# Side-chain swaps in a nanobody against glutamine synthetase

The target is type-1 glutamine synthetase 1 (glnA1) from Dictyostelium discoideum.

Target sequence: PRNSLQRAIDRLKNKFGISLKGSFEEEFYLIKKGDNNNSSVASLLNSIEKLDHGTFANYHSLDCYGDILEKITNALEEQGLPIEQLLSESGSGQFEITIDYTDIMEACDRHIIVRQTINSIASYNGYIATFIPKPFDGLVGSGCHAHLSLWDTNDSNLTPDANGECGLSLVNQFFIGGLLKHSKSLTALFNTTPNSYKRLKPFYWSGCNVSWGLDNKESFIRIPSSPFSATDGCSNFEIKTIDHTSNPYLAMAGIIHAGFDGIENSIAPPPPTSLFDQSVLNNQLIPSNFEDAIQSLKENHYLCENIGNDISNAFIHVKLAENKILKELSDDDQILKLLELF

Starting nanobody, numbered sequentially along the chain: QLQLVESGGGLVQAGGSLRLSCTASGFTYTMGWFRQGPGKEREFVASISRSGGSTYYADSVKGRFTISRDNAKNTLYLQMNSLKSEDTAVYYCAASIVYYGRHLWSEGDYDYWGKGTRVTVSS

This is the structural model for those sequences.
Amino acid sequence: PRNSLQRAIDRLKNKFGISLKGSFEEEFYLIKKGDNNNSSVASLLNSIEKLDHGTFANYHSLDCYGDILEKITNALEEQGLPIEQLLSESGSGQFEITIDYTDIMEACDRHIIVRQTINSIASYNGYIATFIPKPFDGLVGSGCHAHLSLWDTNDSNLTPDANGECGLSLVNQFFIGGLLKHSKSLTALFNTTPNSYKRLKPFYWSGCNVSWGLDNKESFIRIPSSPFSATDGCSNFEIKTIDHTSNPYLAMAGIIHAGFDGIENSIAPPPPTSLFDQSVLNNQLIPSNFEDAIQSLKENHYLCENIGNDISNAFIHVKLAENKILKELSDDDQILKLLELF
Amino acid sequence: QLQLVESGGGLVQAGGSLRLSCTASGFTYTMGWFRQGPGKEREFVASISRSGGSTYYADSVKGRFTISRDNAKNTLYLQMNSLKSEDTAVYYCAASIVYYGRHLWSEGDYDYWGKGTRVTVSS
């Protein structure tokens, strides 16, 4: 899979002189281990220190978890990972960490290290860290959002254009057009378990609408604004649906090949949508389950061939078998099984 | 809700010294001092990371002011030496509850603020 990403990177650079930079927003829960177990989902939920939902940076969550969060940040900094920020998210015991953006291969490598470090520090200190997309029905899900930007061979950011739609350059709009064209197939690479689809619902800010827009949290592609967007354009775009069940190398290889298709064929995205646009309710959605997503990928010979037919076939076979096993379990037993993996 | 309470302000002669304190009601990441002189906008003075190992100072106070903190007491300090009349201001304690991997020098970087303590430097 890492070699498949390298071929995708080389393809984009060789044909268009474009490189991809990015970072991941890593959302996770911290669950304090109890004396009497982690044997049921109810016991896991009871172990979470509950706080009222509020703005990100909720102080009660920080005050309760400050010591473990400090150990996590210290460990990441000691490993040379430049943390951009760590904050409390909407769910009780939920946090988000973002590492500074970099070349996309390194961003994927950093993603692996961040997850391993958080898991190790949590476990050593009497916690379970979980990246499961929807571990608790009553709490918000956990995503792994990717922030991406396109750069030229002179290390200049090609993504912003203050005069372009949503503050984006035309080449970046074509990249997004390709992403939206392939969004249903990409979902199979991004969201690889039945649990993933419990998070991917309208109005959950998961990005399940096949659309894009400025600050639109319901869109597959969100364009974040900044105070400088009116003068400088928007510096990056965000893919909202990715979760931690994805292999980051395969997911990103798929993204690059989809965006390549958009640029090569000048595929304009549809008009952008806003969060407050009533037409969002009627937008096309990504697949609502893994079987439909994987079928879309199987039929997408362009993505499968460019990722590598052997790699794509192995991915499809393994994930279908894994999903079959998981679907035989109760919802609670699925969570307990996934806790071993994510 | 995190509360920040400054103390230690007062009247001091030029060339003198003064120590400000700020007690936080709970856990904080970066803490800092800002000040607002008569008729001026509030400006950054100094910041310190939670560990105390990373400090950052405005040019106008480098070498004269020292920021420190005692996490066991949830207290931030500003030691002000060689005071000048232009140091006259209301001094504000600020704290971030988001971890950032950079120095925090802008008002927008901080989530909670104290009510301030007045320092007057007479000639």
């Amino acid at each position: 899979p890492r070699n498949s990403l390298q071929r995708a990177i080389d393809r984009l650079k060789n044909k268009f002189g474009i490189s991809l930079k990015g970072s991941f927003e890593e959302e996770f829960y911290l669950i304090k281990k109890g004396d009497n177990n982690n044997s049921s989902v109810a016991s896991l939920l009871n172990s979470i220190e509950k706080l009222d939902h509020g703005t990100f940076a909720n102080y009660h969550s920080l005050d309760c978890y400050g010591d473990i969060l400090e150990k996590i940040t210290n460990a990441l900094e000691e490993q040379g990972l430049p943390i951009e920020q760590l904050l409390s998210e909407s769910g009780s015991g939920q946090f988000e960490i973002t590492i500074d953006y970099t070349d996309i291969m390194e961003a994927c490598d950093r993603h692996i290290i961040v997850r391993q470090t958080i898991n190790s520090i949590a476990s050593y200190n009497g916690y379970i860290a979980t990246f499961i997309p929807k571990p608790f029905d009553g709490l918000v899900g956990s995503g792994c959002h990717a922030h991406l930007s396109l750069w030229d061979t002179n290390d200049s950011n090609l993504t912003p254009d203050a005069n372009g739609e949503c503050g984006l350059s035309l080449v970046n709009q074509f990249f997004i057009g390709g992403l939206l064209k392939h969004s249903k197939s990409l979902t199979a690479l991004f969201n690889t378990t039945p649990n993933s689809y419990k998070r991917l619902k309208p109005f959950y800010w998961s990005g399940c609408n096949v659309s894009w827009g400025l600050d639109n949290k319901e869109s597959f592609i969100r364009i974040p604004s900044s105070p400088f967007s009116a003068t400088d354009g928007c510096s990056n775009f965000e893919i909202k649906t990715i979760d931690h069940t994805s292999n980051p190398y395969l997911a990103m290889a798929g993204i690059i090949h989809a965006g390549f298709d958009g640029i090569e064929n000048s595929i304009a995205p549809p008009p952008p949508t806003s969060l407050f646009d009533q037409s969002v309710l009627n937008n096309q959605l990504i697949p609502s389950n893994f079987e439909d997503a994987i079928q879309s990928l199987k039929e997408n010979h362009y993505l499968c061939e460019n990722i590598g037919n052997d790699i794509s076939n192995a991915f499809i076979h393994v994930k279908l078998a894994e999903n079959k096993i998981l679907k035989e379990l109760s919802d609670d037993d699925q969570i307990l099984k996934l806790l071993e993996l994510f | 809700q995190l509360q920040l309470v400054e103390s230690g302000g007062g009247l001091v002669q030029a060339g003198g010294s003064l120590r400000l304190s700020c007690t936080a009601s709970g856990f904080t990441y970066t803490m800092g001092w800002f000040r607002q002189g008569p008729g001026k906008e509030r400006e950054f003075v100094a910041s310190i990371s939670r560990s105390g190992g990373s400090t950052y100072y405005a040019d106008s106070v480098k070498g004269r002011f020292t920021i420190s903190r005692d996490n066991a007491k949830n207290t931030l300090y500003l030691q002000m030496n060689s005071l000048k009349s232009e140091d006259t201001a209301v001094y504000y304690c600020a704290a971030s509850i988001v971890y950032y991997g950079r120095h925090l020098w802008s008002e927008g970087d901080y989530d909670y603020w104290g009510k301030g303590t007045r320092v007057t430097v007479s000639s």

All structures and binding effects here are computed rather than measured, and may be mistaken.

Step 1. Problem: What does the conservative pair p.Arg50Lys/p.Tyr99Phe do to the starting binder? Solution: It ranks far lower, and the start remains the parent. Binder Arg50 forms a salt bridge with target Glu70, while binder Tyr99 hydrogen-bonds to target Glu77 and lies against Thr73 and Ile83. The variant cannot be placed reliably on the target. Lysine's shorter reach or phenylalanine's missing hydroxyl could be responsible, but the swaps are not tested separately.

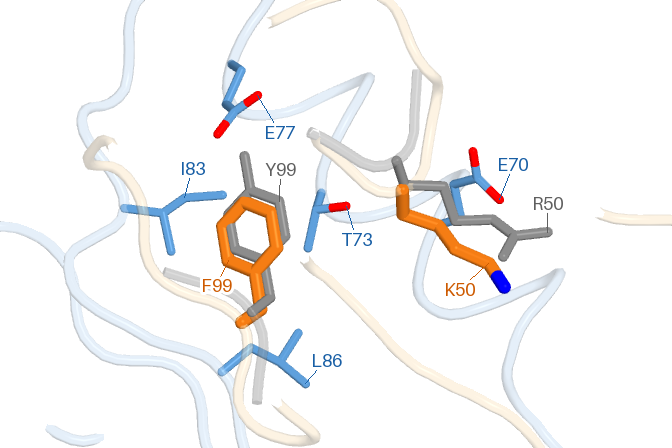
The swaps p.Arg50Lys/p.Tyr99Phe near target Glu70, Thr73 and Glu77, with old side chains gray, new ones orange and target residues blue. The close-ups each come from a single predicted structure, whose polar contacts are dashed; the text follows the consensus of the predictions, so the two can differ.

Step 2. Problem: How does p.Val98Thr/p.Arg102Ser/p.Asp109Ala, in the binder's third binding loop (CDR3), fare? Solution: It is probably inferior by the score, and is dropped. Binder Thr98 rests against target Leu87 as valine does, positions 102 and 109 make no lasting contact in either form, and the binder shifts on the target. A polar hydroxyl may suit that leucine less than a methyl group does, though the other swaps could also reshape the loop.

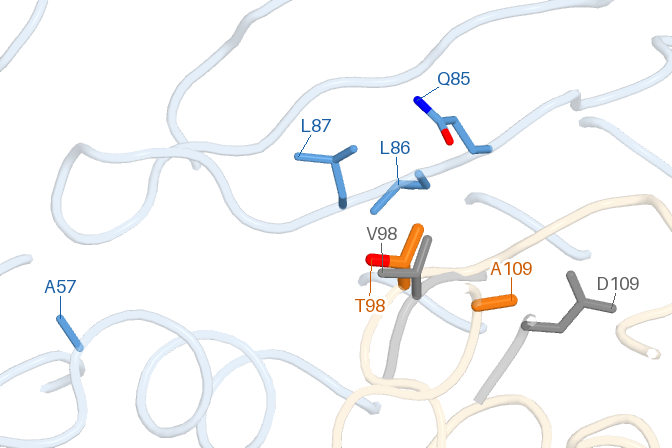
The swaps p.Val98Thr/p.Asp109Ala with target Ala57, Gln85, Leu86 and Leu87.

Step 3. Problem: What follows from p.Gly53Lys in the second binding loop, CDR2? Solution: Predicted affinity decreases, so the parent stays. Binder Gly53 has no stable contact with the target, yet with lysine there the binder's placement becomes uncertain. The contacts do not explain this. The loop may need glycine's small size or backbone freedom.

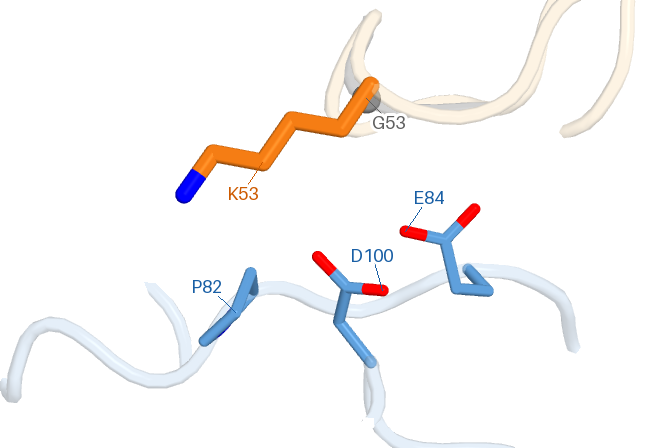
The swap p.Gly53Lys, with the old binder overlaid on the new pose, near target Pro82, Glu84 and Asp100.

Step 4. Problem: What happens with p.Phe27Tyr/p.Tyr29Trp in the first binding loop, CDR1? Solution: The design is predicted to bind far more tightly and becomes the parent. Binder Tyr29 touches only target Leu62, whereas the larger Trp29 also covers Leu69 and Glu70. Binder Tyr27 keeps phenylalanine's contacts and adds hydrogen bonds to target Glu70 and the Gly66 backbone. The backbone of binder Gly26 also gains a hydrogen bond to target Tyr59. Broader burial of this helical surface and the new polar bonds could both contribute.

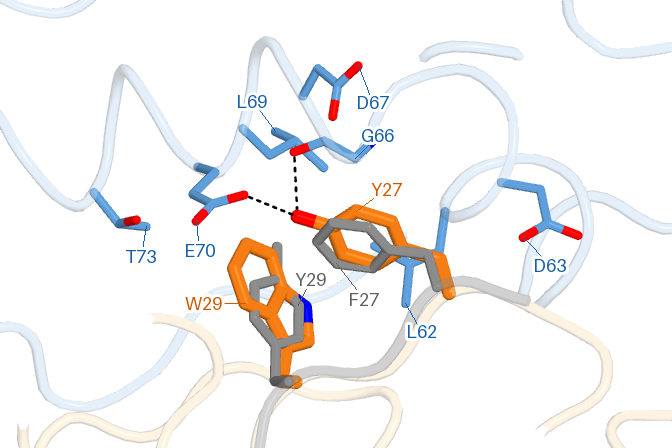
The swaps p.Phe27Tyr/p.Tyr29Trp with target Leu62, Gly66, Leu69 and Glu70.

Step 5. Problem: Where does p.Tyr27Phe/p.Ser49Thr/p.Ser54Tyr, a CDR1 reversal with two CDR2 swaps, land? Solution: It ranks higher and is carried forward. Binder Phe27 still lies against target Leu62 and Gly66, but the hydrogen bonds gained in step 4 disappear, so they seem dispensable. Binder positions 49 and 54 hold no steady target contact before or after. The contacts leave the gain unexplained, and no single swap can claim it.

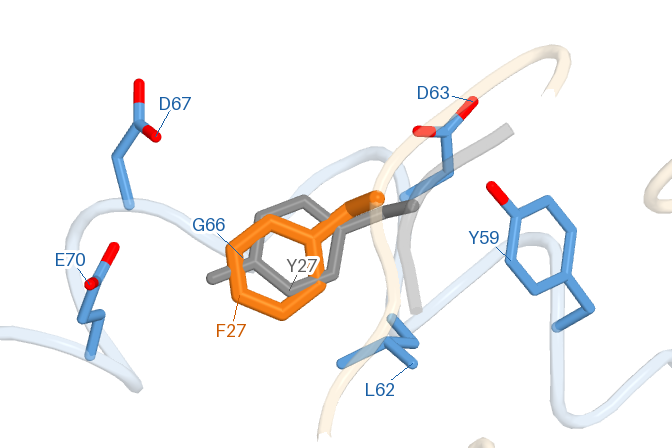
The swap p.Tyr27Phe with target Tyr59, Leu62, Asp63, Gly66 and Glu70.

Step 6. Problem: What is the effect of p.Thr49Ser/p.His103Arg/p.Trp105Tyr, spanning CDR2 and CDR3? Solution: Predicted affinity is about the same, and the parent is kept. None of these binder residues, old or new, settles against the target. Elsewhere, binder Gly26 regains its backbone hydrogen bond to target Tyr59, while binder Gly101 loses its bond to target Ile83, changes that may roughly cancel.

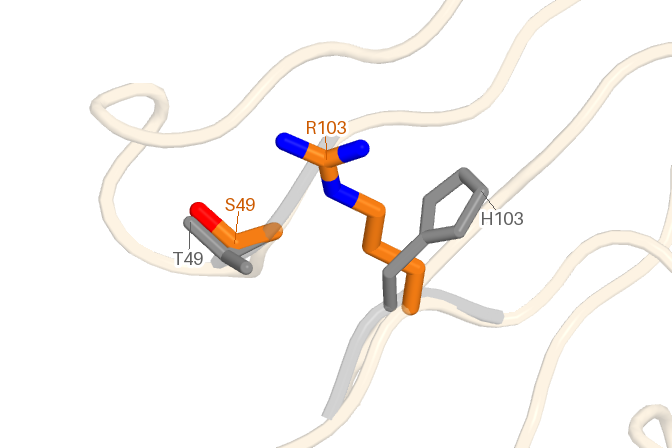
The swaps p.Thr49Ser/p.His103Arg, with no target residue near enough to draw.

Step 7. Problem: What does p.Trp105Tyr do alone? Solution: It ranks about level with the parent and is not adopted. Neither aromatic ring engages the target consistently, which may be why the exchange matters little. Binder Tyr112 now touches target Tyr59, while binder Gly101 again loses its backbone bond to target Ile83.

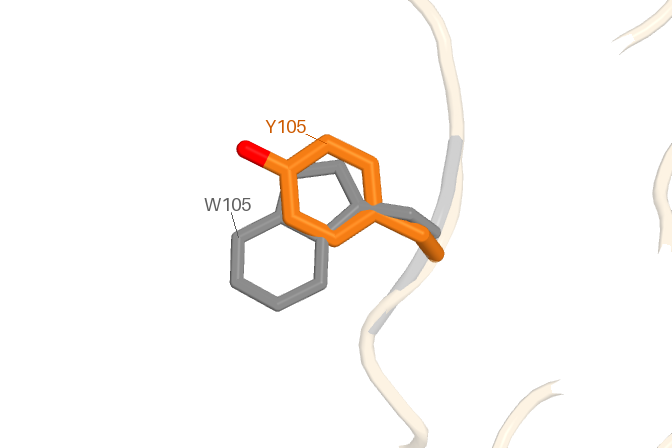
The swap p.Trp105Tyr, with no target residue in drawing range.

Step 8. Problem: How does the binder respond to p.Phe27Tyr/p.Trp29Lys in CDR1? Solution: It is predicted to bind far more weakly, and the parent stands. The parent's Trp29 spreads over target Leu62, Leu69 and Glu70, but the variant has no dependable pose. Since Tyr27 is tolerated in step 4, lysine is the likelier cause. A flexible, charged chain is presumably a poor cover for leucines, even with a glutamate nearby.

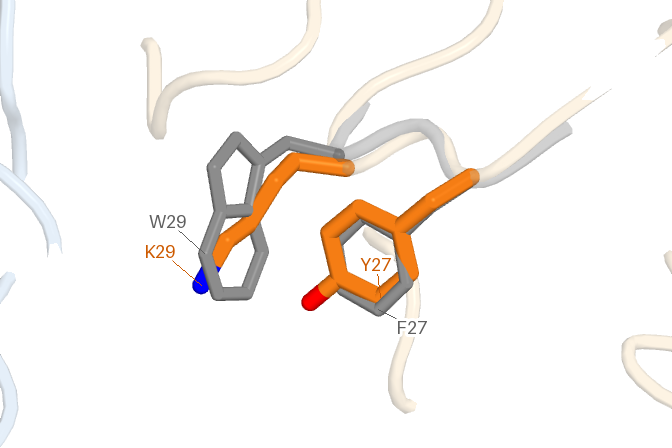
The swaps p.Phe27Tyr/p.Trp29Lys, with the old binder overlaid on the new pose and no target residue close enough to show.

Step 9. Problem: What comes of p.Phe27Val, which exchanges a ring for a branched side chain? Solution: It is far inferior by the score and is discarded. Binder Val27 touches target Leu62 and Asp63, but lacks phenylalanine's contact with Gly66 and its backbone bond to Tyr59. Binder Ile97 also leaves target Tyr59. New polar links from binder Ser25, Arg50 and Ser51 to target Tyr59, Asp67 and Glu70, respectively, do not compensate. Glycine leaves an open patch on a helix, which a ring probably fills better than valine can.

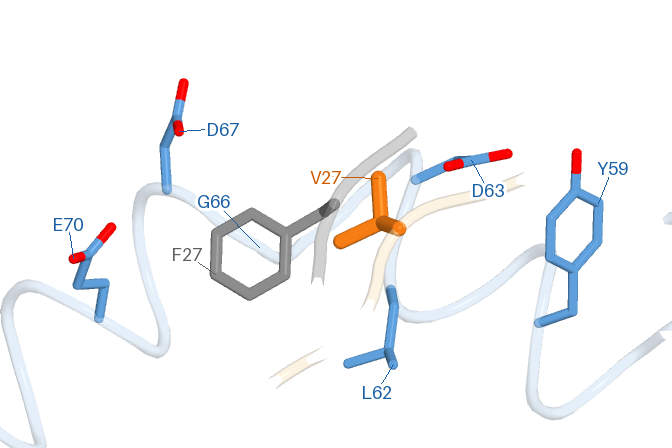
The swap p.Phe27Val with target Tyr59, Leu62, Asp63 and Gly66.

Step 10. Problem: How does p.Thr49Ser/p.Trp105Tyr compare when binder His103 is left in place? Solution: Predicted affinity increases slightly, making this the parent. Neither position has a persistent target contact in either version, so the interface offers no explanation. With steps 6 and 7 both about neutral, this small gain deserves little interpretation.

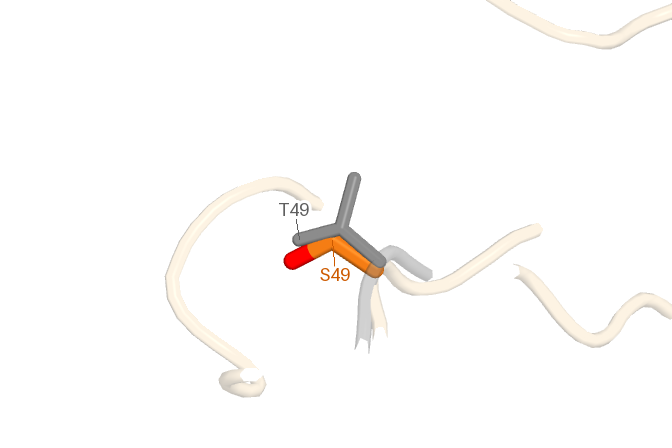
The swap p.Thr49Ser, with no target residue near enough to appear.

Step 11. Problem: What does p.Tyr54Ser/p.Ile97Met/p.Tyr105Trp bring? Solution: The combination is expected to hurt and is set aside. Binder Met97 meets target Tyr59 and Leu62 as isoleucine does, while positions 54 and 105 remain without steady contacts. The backbone bond to target Tyr59 passes from binder Phe27 to Gly26, and binder Gln1 leaves target Phe56. Flexible methionine may brace this patch less well than branched isoleucine, but its effect is not isolated.

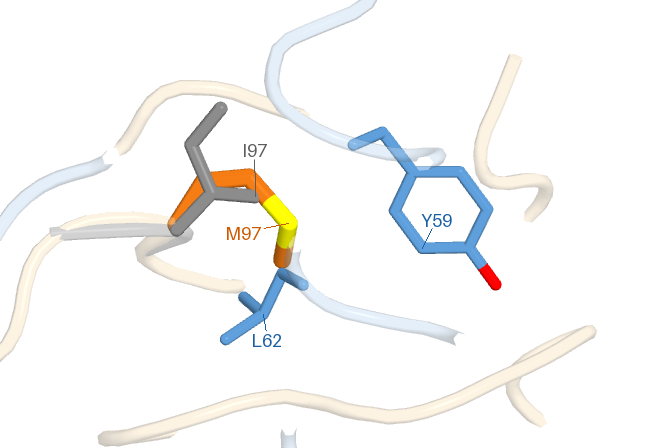
The swap p.Ile97Met with target Tyr59 and Leu62.

Step 12. Problem: What about p.Thr30Ile, next to binder Trp29? Solution: It ranks lower, so threonine stays. Neither side chain holds on to the target. Binder Gln1 loses target Phe56, although binder Gly26 and Tyr112 gain contacts with target Tyr59, and binder Ile97 with target Asn58. The cost may be indirect, perhaps because threonine's hydroxyl helps to shape CDR1.

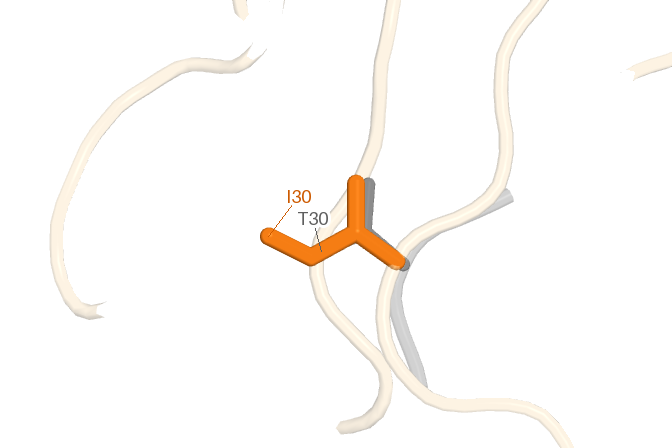
The swap p.Thr30Ile, with no target residue close enough to draw.

Step 13. Problem: How does p.Thr28Ile/p.Tyr54Ser/p.Tyr105Thr, with a swap in each binding loop, turn out? Solution: Predicted affinity decreases, and the parent is unchanged. None of these positions contacts the target steadily, before or after. Once more, binder Gly26 gains its bond to target Tyr59 and binder Gln1 leaves target Phe56. Position 28 lies between binder Phe27 and Trp29, so isoleucine might disturb how those rings sit.

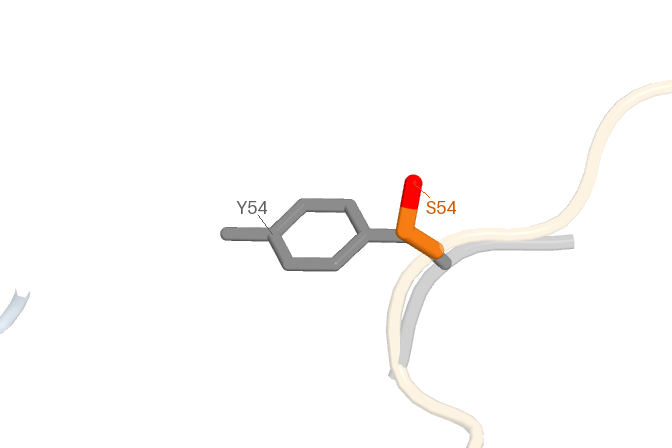
The swap p.Tyr54Ser, with no target residue within drawing distance.

Step 14. Problem: What does p.Tyr54Ser/p.Tyr105Thr do with binder Thr28 retained? Solution: It is about equal by the score, and the parent is retained. Both positions lack stable target contacts, whether aromatic or small and polar. This design differs from that of step 13 only at position 28, which points to p.Thr28Ile as the costly swap there.

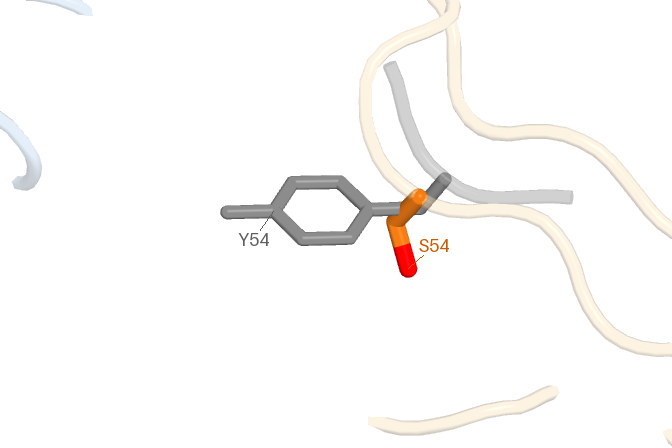
The swap p.Tyr54Ser, with no target residue near enough to include.

The best design overall comes from step 10. It carries p.Tyr29Trp/p.Ser54Tyr/p.Trp105Tyr relative to the start, ranks far higher than the start, and has a confidently predicted interface.

Final sequence: QLQLVESGGGLVQAGGSLRLSCTASGFTWTMGWFRQGPGKEREFVASISRSGGYTYYADSVKGRFTISRDNAKNTLYLQMNSLKSEDTAVYYCAASIVYYGRHLYSEGDYDYWGKGTRVTVSS

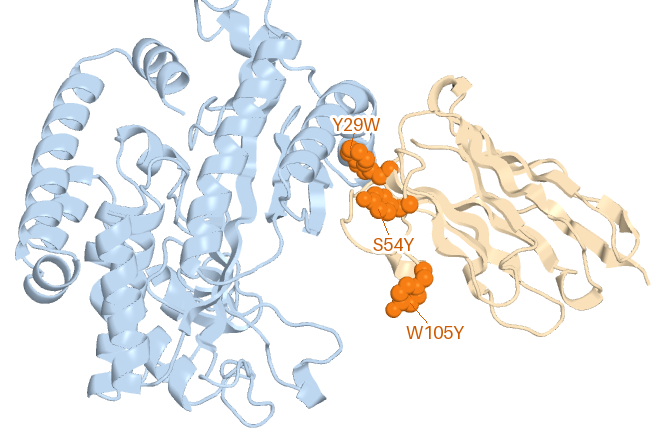
The whole final complex, with the target pale blue, the binder pale orange and side chains that differ from the start as orange spheres.

Against this target, the predictions favor aromatic rings on the helical surface from Leu62 to Glu70. That means phenylalanine or tyrosine at binder position 27, over target Gly66, and probably tryptophan at 29, although that swap is never tested alone. Nearby, hydrophobic binder Leu2 and Ile97 cover target Tyr59.

They also favor keeping binder Arg50 opposite target Glu70, and binder Tyr99 bonded to target Glu77. Binder Val98 and Tyr100 rest on target Leu87 and Gln85, while the backbones of binder Tyr99 and Gly101 pair with the target stretch from Ile83 to Leu86. Binder positions 54 and 105 appear permissive.

In the binder, the predictions argue against valine at 27, isoleucine at 28 or 30, lysine at 53 and probably at 29, and Lys50 combined with Phe99. Thr98 and Met97 are suspect on weaker evidence, since each is tried only alongside other swaps.